User: The target is a bacterial protein annotated as a putative Se/S carrier protein-like domain-containing protein, possibly just one domain of it. Where does this 88-residue minibinder sit?

Target: MNDVILFYSTNVALKMEKLVKAGGITAKLIPAPRHLSSDCTFALRFDRRRRAAVERILHNNEIEHAGIHPLDRF

Starting binder: PSKALRYILKIIAVPVKWMIEDGKVSKSNPKRQNLKKDLDFLKELVAQGGKGLDEDEYEEEDFGEENYLSMSDEAFERKMKELDDILN

Here is the predicted structure of the unmutated complex.
């Protein structure tokens, strides 16, 4: 079961991918899911069980994002 | 171009296709403006040879598009120009 973080820009998405992987979290860049995105191009998919750790990384590094949503497939 | 650069191209190309399908192609559309910025960033990454990109495990993902990871260098350049023409 996966969650996605939505991003407004490529460089922020790439930065977050590196940060979560450095924290030992498996993650993958994907296109922002068609039905979730209004202004976002990139999303980062990660295991929902790691959501608390991902949220700490977002907060501690002041990563701007457009929300975190459940994603069961994609 | 590297597999990482091809993958990033696909991540941009897929939403461009969706934007066109939805008819939301106005220059004032924030989605279009963001895609243009993303393509400009990809151009910079290509110019730098993919500096700072992780070249590890890239696998084909089914985003409803053809396989970008095996495209020729010429196909990559053609797709880059195609997207540039659409977004400018």
């Amino acid at each position: 079961m996966n969650d996605v973080i939505l991003f407004y820009s490529t460089n922020v998405a790439l930065k977050m991918e590196k940060l979560v992987k450095a924290g030992g979290i498996t993650a993958k860049l994907i296109p922002a899911p068609r039905h979730l995105s209004s202004d976002c191009t990139f999303a980062l998919r990660f295991d929902r069980r790691r959501r608390a750790a991902v949220e700490r990384i977002l907060h501690n590094n002041e990563i701007e994002h457009a929300g975190i949503h459940p994603l069961d497939r994609f | 171009p590297s597999k990482a650069l091809r993958y990033i191209l696909k991540i941009i190309a897929v939403p461009v296709k969706w934007m066109i399908e939805d008819g939301k192609v106005s220059k004032s559309n924030p989605k279009r403006q963001n895609l243009k910025k993303d393509l400009d960033f990809l151009k910079e990454l290509v110019a730098q040879g993919g500096k700072g990109l992780d070249e590890d495990e890239y696998e084909e993902e089914d985003f409803g598009e053809e396989n970008y990871l095996s495209m020729s260098d010429e196909a990559f350049e053609r797709k880059m120009k195609e997207l540039d023409d659409i977004l400018n």

Model: The site spans target strand residues K28 to P31, T41 and F42, flanked by helical T10, N11 and L14 and loop residues R34 and D39. The binder covers it with two helices and a long loop. All structures and shifts in binding described here are computed predictions, unconfirmed by experiment. Each mutant is compared with the parent, the best binder so far.

User: What does E21W do?

Model: E21, in the binder's first helix, forms a salt bridge with target R34. The mutant is inferior by the score. Tryptophan finds no lasting contact, so losing the charge pair is the likely cost.

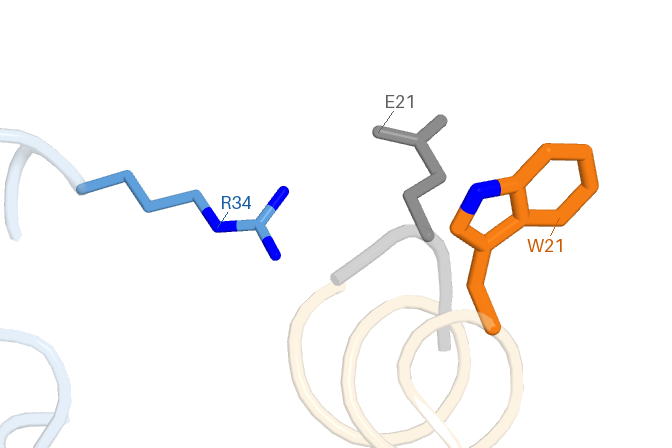
E21W beside target R34, with the old side chain gray, the new one orange and target residues blue. The close-ups each come from a single predicted structure, whose polar contacts are dashed; some don't hold up in repeat predictions, and the text doesn't count them.

User: And W18R, on the same helix?

Model: W18 rests against target R34. By the score, this mutant is inferior. Arginine makes no stable contact, and binder Y7 and P15 lose packing. A positive side chain probably suits the neighborhood of target R34 less than an aromatic ring does.

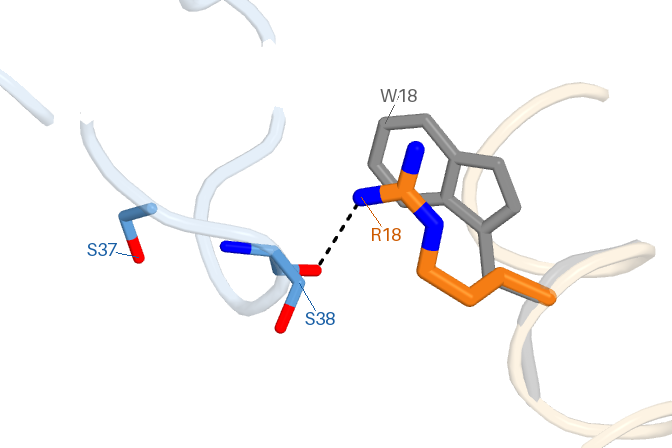
W18R near target S37 and S38, with the old binder overlaid on the new pose.

User: How does E59Q fare?

Model: E59, in the long loop, hydrogen-bonds through its backbone to target K28. The score puts the mutant about level with the parent, which stays. Glutamine only grazes that lysine, suggesting that neither the bond nor the charge matters much.

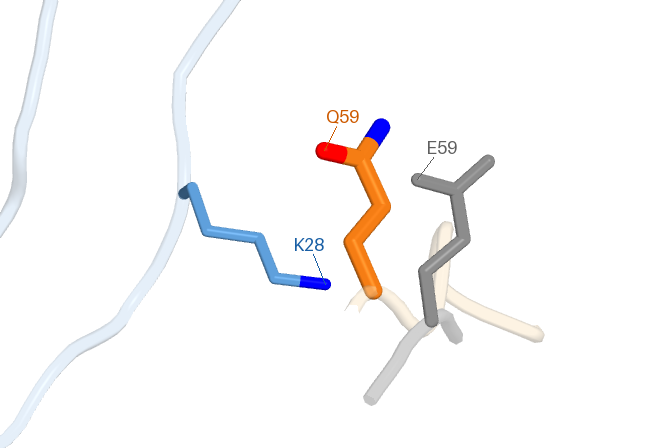
E59Q beside target K28.

User: What about D22I/L53N?

Model: D22 in the first helix pairs with target R34, while L53 in the loop lies against target L14. The mutant is far inferior by the score. It cannot be placed reliably, so its contacts are unknown. Removing both a salt bridge and a hydrophobic contact may be responsible, but their shares cannot be separated.

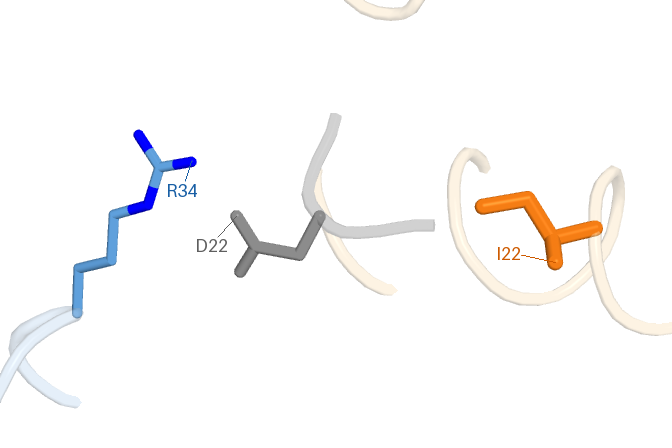
D22I near target R34, with the mutant overlaid on the parent's pose.

User: What happens with I8V/E59H?

Model: I8 in the first helix brushes target F42, and E59 has its backbone bond to target K28. The score is essentially unchanged, and the parent stays. Valine lightly touches target T10 and F42, and histidine skims K28. Both binder positions seem to tolerate these replacements.

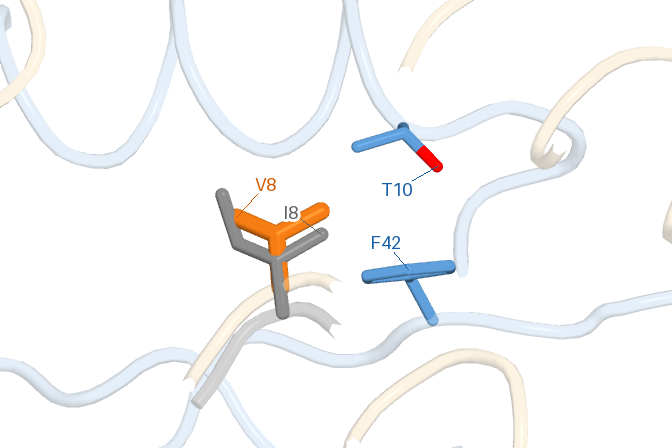
I8V beside target T10 and F42.

User: And N34P/F63L?

Model: Binder N34, in the second helix, hydrogen-bonds to the backbone of target D39. F63, in the loop, covers target I30, P31 and F74. This pair is inferior by the score. Proline holds no contact and leucine keeps only P31, although new salt bridges reach target K21 and K28. The lost bond, helix strain from proline or reduced packing could each contribute.

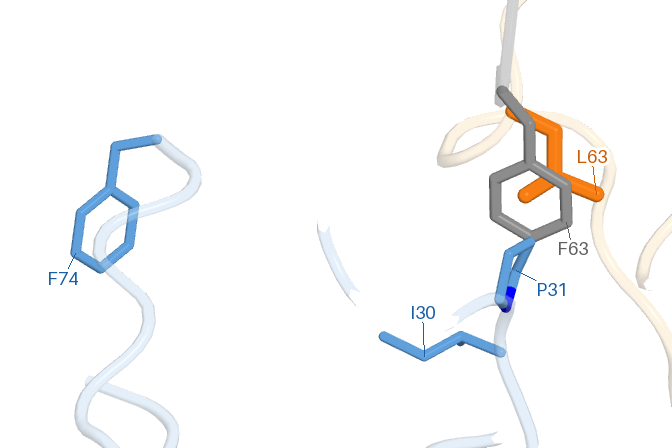
F63L beside target I30, P31 and F74.

User: What does I12M do?

Model: I12, in the first helix, sits against target F42. Mutant and parent are comparable by the score, so isoleucine stays. Methionine meets the same ring, suggesting that either hydrophobic side chain serves.

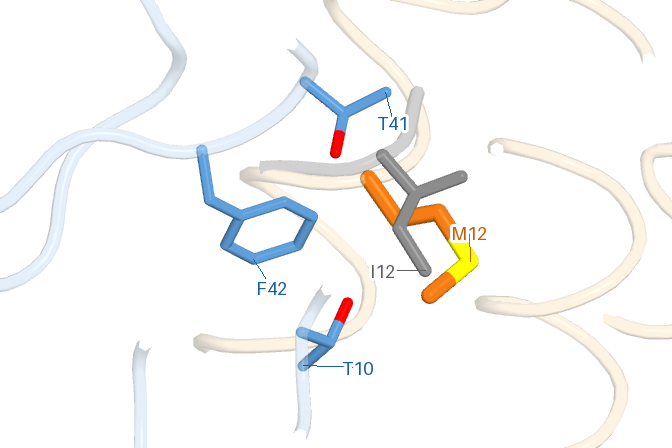
I12M beside target T10, T41 and F42.

User: How about K31Y?

Model: Binder K31, in the second helix, leans on target D39 and hydrogen-bonds to the backbone of C40. The mutant is superior by the score and becomes the parent. Tyrosine gives up that bond but lies against both target D39 and T41. Its broad, rigid ring probably covers this junction of loop and strand better than a flexible lysine.

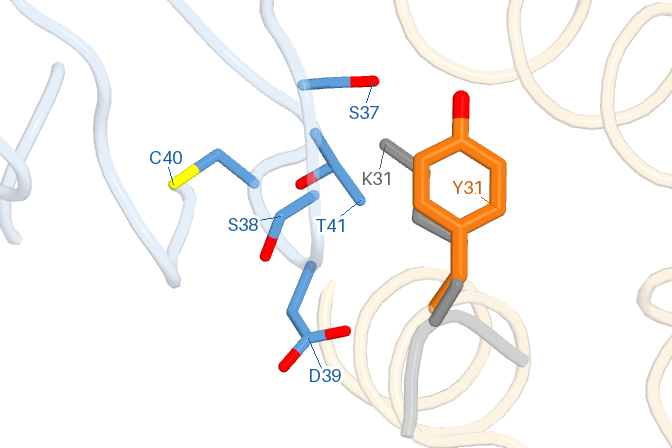
K31Y beside target S37 through T41.

User: What comes of V14L?

Model: Binder V14, in the first helix, contacts target P31. The result is inferior by the score. Leucine, though larger, hardly meets the proline, so compact valine probably has the better shape here.

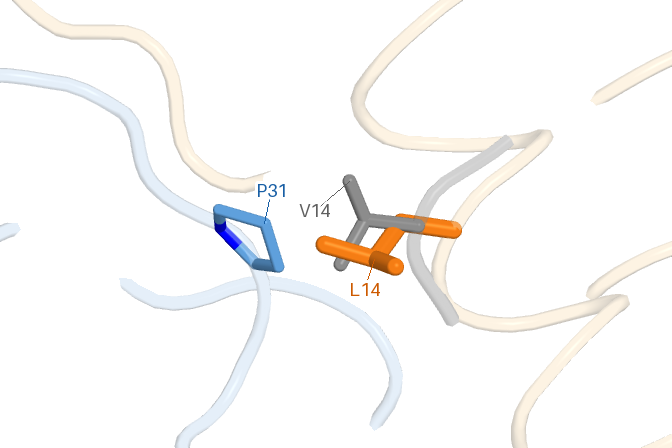
V14L beside target P31.

User: And N34D?

Model: Binder N34 has its hydrogen bond to the backbone of target D39. By the score, aspartate is inferior. The bond disappears, leaving a faint contact with target Y8. Aspartate lacks asparagine's donor group and brings negative charge near target D39, either of which could explain the result.

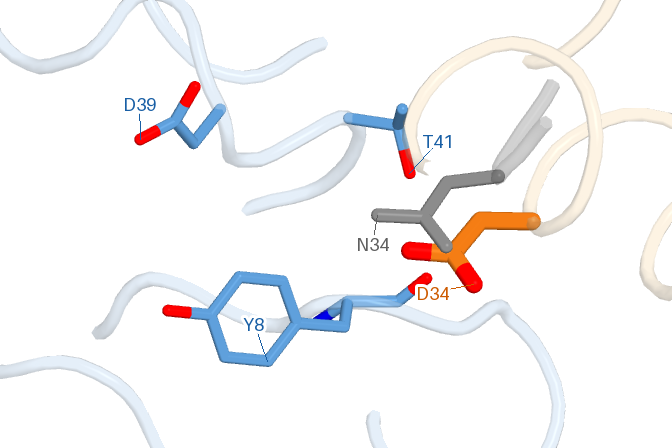
N34D beside target Y8, D39 and T41.

User: How does L53Y fare?

Model: L53 rests on target L14. The mutant is inferior to the parent by the score. Tyrosine keeps that contact and adds packing and a hydrogen bond with target K18, so the contacts do not explain the decline.

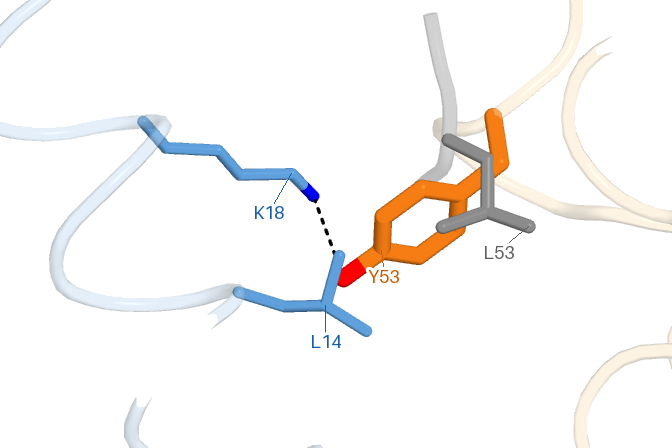
L53Y beside target L14 and K18.

User: What about Y31N/Y58N?

Model: Binder Y31 covers target D39 and T41, and Y58 in the loop hydrogen-bonds to target E17. The score marks this mutant as inferior. N31 only skims target S38 to C40, while N58 trades the E17 bond for a backbone bond to target K28. Binder D54 pairs with target K21 but also nears the like-charged E17. Losing either ring could be the cause.

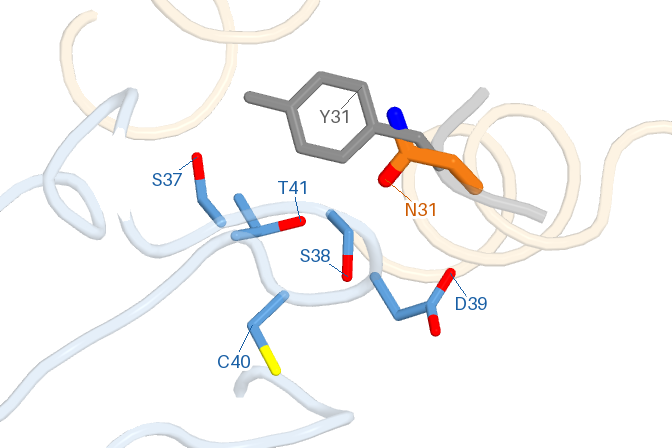
Y31N beside target S37 through T41.

User: And W18L/F41L?

Model: In this parent, W18 spans target P31 and R34, while binder F41, in the second helix, covers target T10, N11 and L14. By the score, the mutant is far inferior. L18 retains only R34 and L41 only T10, and binder I8 and L53 also lose their packing against target L14. Leucine seems too small to replace these rings, though neither mutation is isolated.

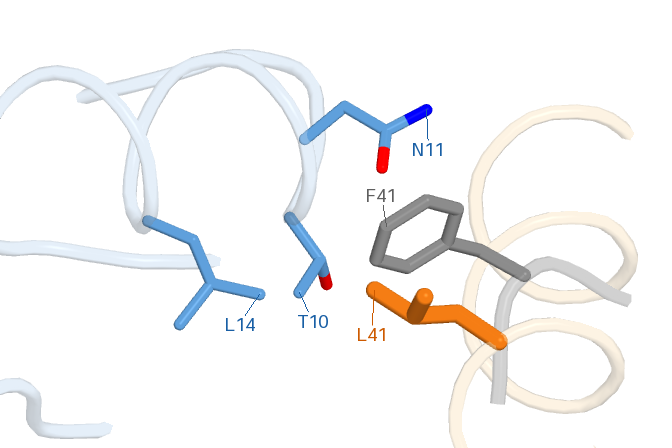
F41L beside target T10, N11 and L14.

User: What does L35I do?

Model: L35, in the second helix, lies against target T41. The mutant roughly ties by the score and is not kept. Isoleucine makes only glancing contact there, while binder K24 gains a bond to the backbone of target S38. The packing may be minor, or the new bond may offset its loss.

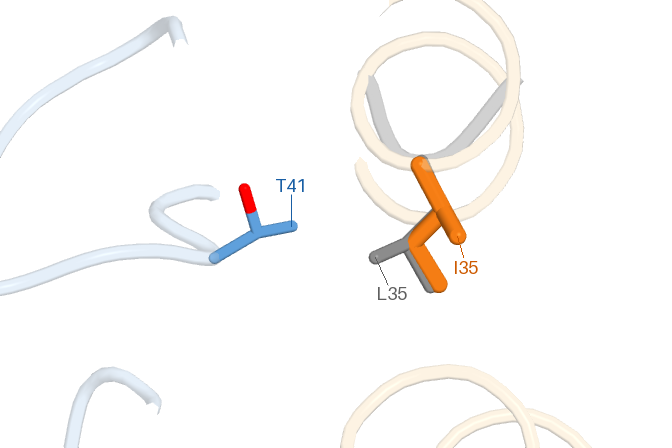
L35I beside target T41.

User: How about L5I/E60D?

Model: L5, in the first helix, has no persistent target contact, and E60, in the loop, just brushes target K28. This mutant is superior by the score, and both mutations join K31Y in the parent. Neither new residue gains a contact, and binder E61 loses packing against target K28. The contacts offer no explanation, and neither mutation can be credited alone.

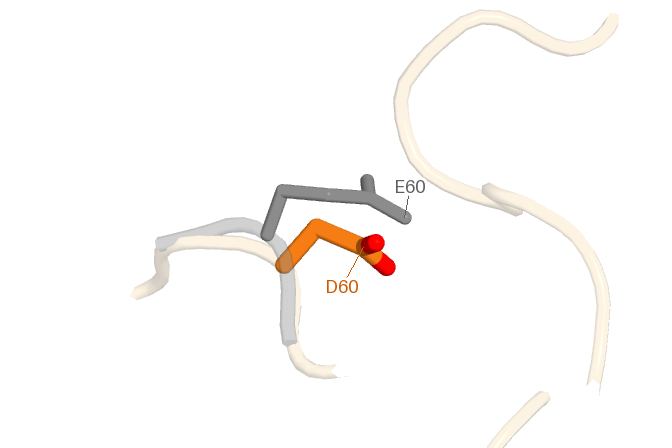
E60D, with no target residue near enough to draw.

User: What happens with I8N/D38N?

Model: I8 now rests on target L14. Binder D38, in the second helix, hydrogen-bonds to target T10 and T41 and to the T10 backbone, and touches F42. The pair proves far inferior by the score. N8 has no stable contact, N38 keeps the side-chain bonds but loses the backbone one, and binder V14, F41 and L53 shed contacts. A polar group probably fits poorly beside target L14, and an amide accepts hydrogen bonds less well than a carboxylate. Either could dominate.

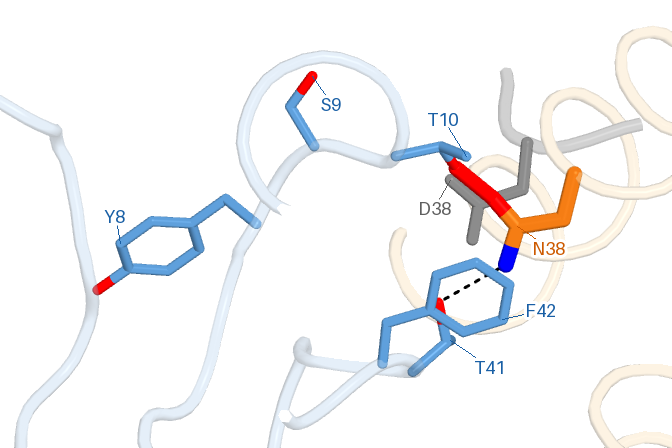
D38N beside target Y8, S9, T10, T41 and F42.

User: And P15N?

Model: P15, within the first helix, touches target P31. Asparagine is superior by the score and is carried forward. It lies against target T41 and hydrogen-bonds to its backbone, while binder I8 gains packing against target F42. The likely benefit is an amide that satisfies a backbone group on the target strand, and removing proline may also relax the helix.

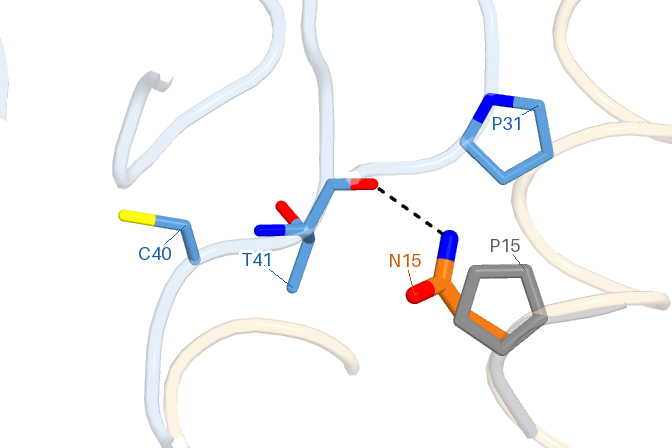
P15N beside target P31, C40 and T41.

User: Which design is best overall?

Model: It is L5I/P15N/K31Y/E60D, which is far superior to the start by the score and has a confidently predicted interface.

Final binder: PSKAIRYILKIIAVNVKWMIEDGKVSKSNPYRQNLKKDLDFLKELVAQGGKGLDEDEYEDEDFGEENYLSMSDEAFERKMKELDDILN

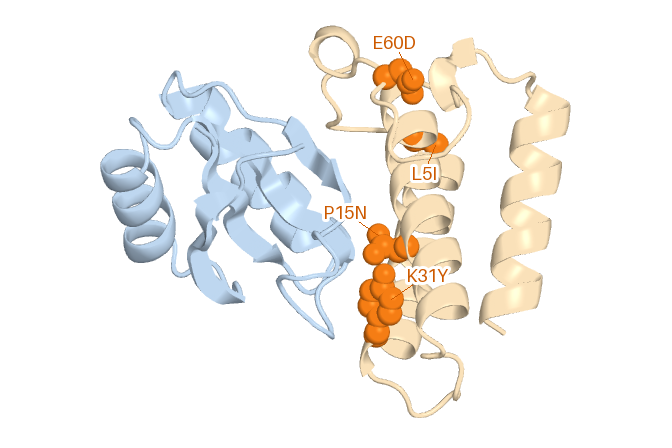
The final complex, with the target pale blue, the binder pale orange and side chains that differ from the start as orange spheres.

User: What does this target want from a binder?

Model: The predictions favor a hydrophobic face over target L29 to P31 and F42, supplied here by binder Y7, I8, I11, I12, V14 and F63. Position 12 accepts methionine, but position 14 prefers valine to leucine. Around target D39 to T41, they favor tyrosine at binder position 31 and asparagines at 15 and 34 that bond to the target backbone. Target R34 is best met by an aromatic ring at binder position 18 and an acid at 21.

Paired mutations suggest, less firmly, keeping acids at binder positions 22 and 38, a hydrophobic residue at 8, and rings at 41, 58 and 63. Leucine is preferred at 53, while 35 and 59 allow some variation. The predictions disfavor positive charge beside target R34, an acid at binder position 34, and shrinking the interface's aromatic side chains.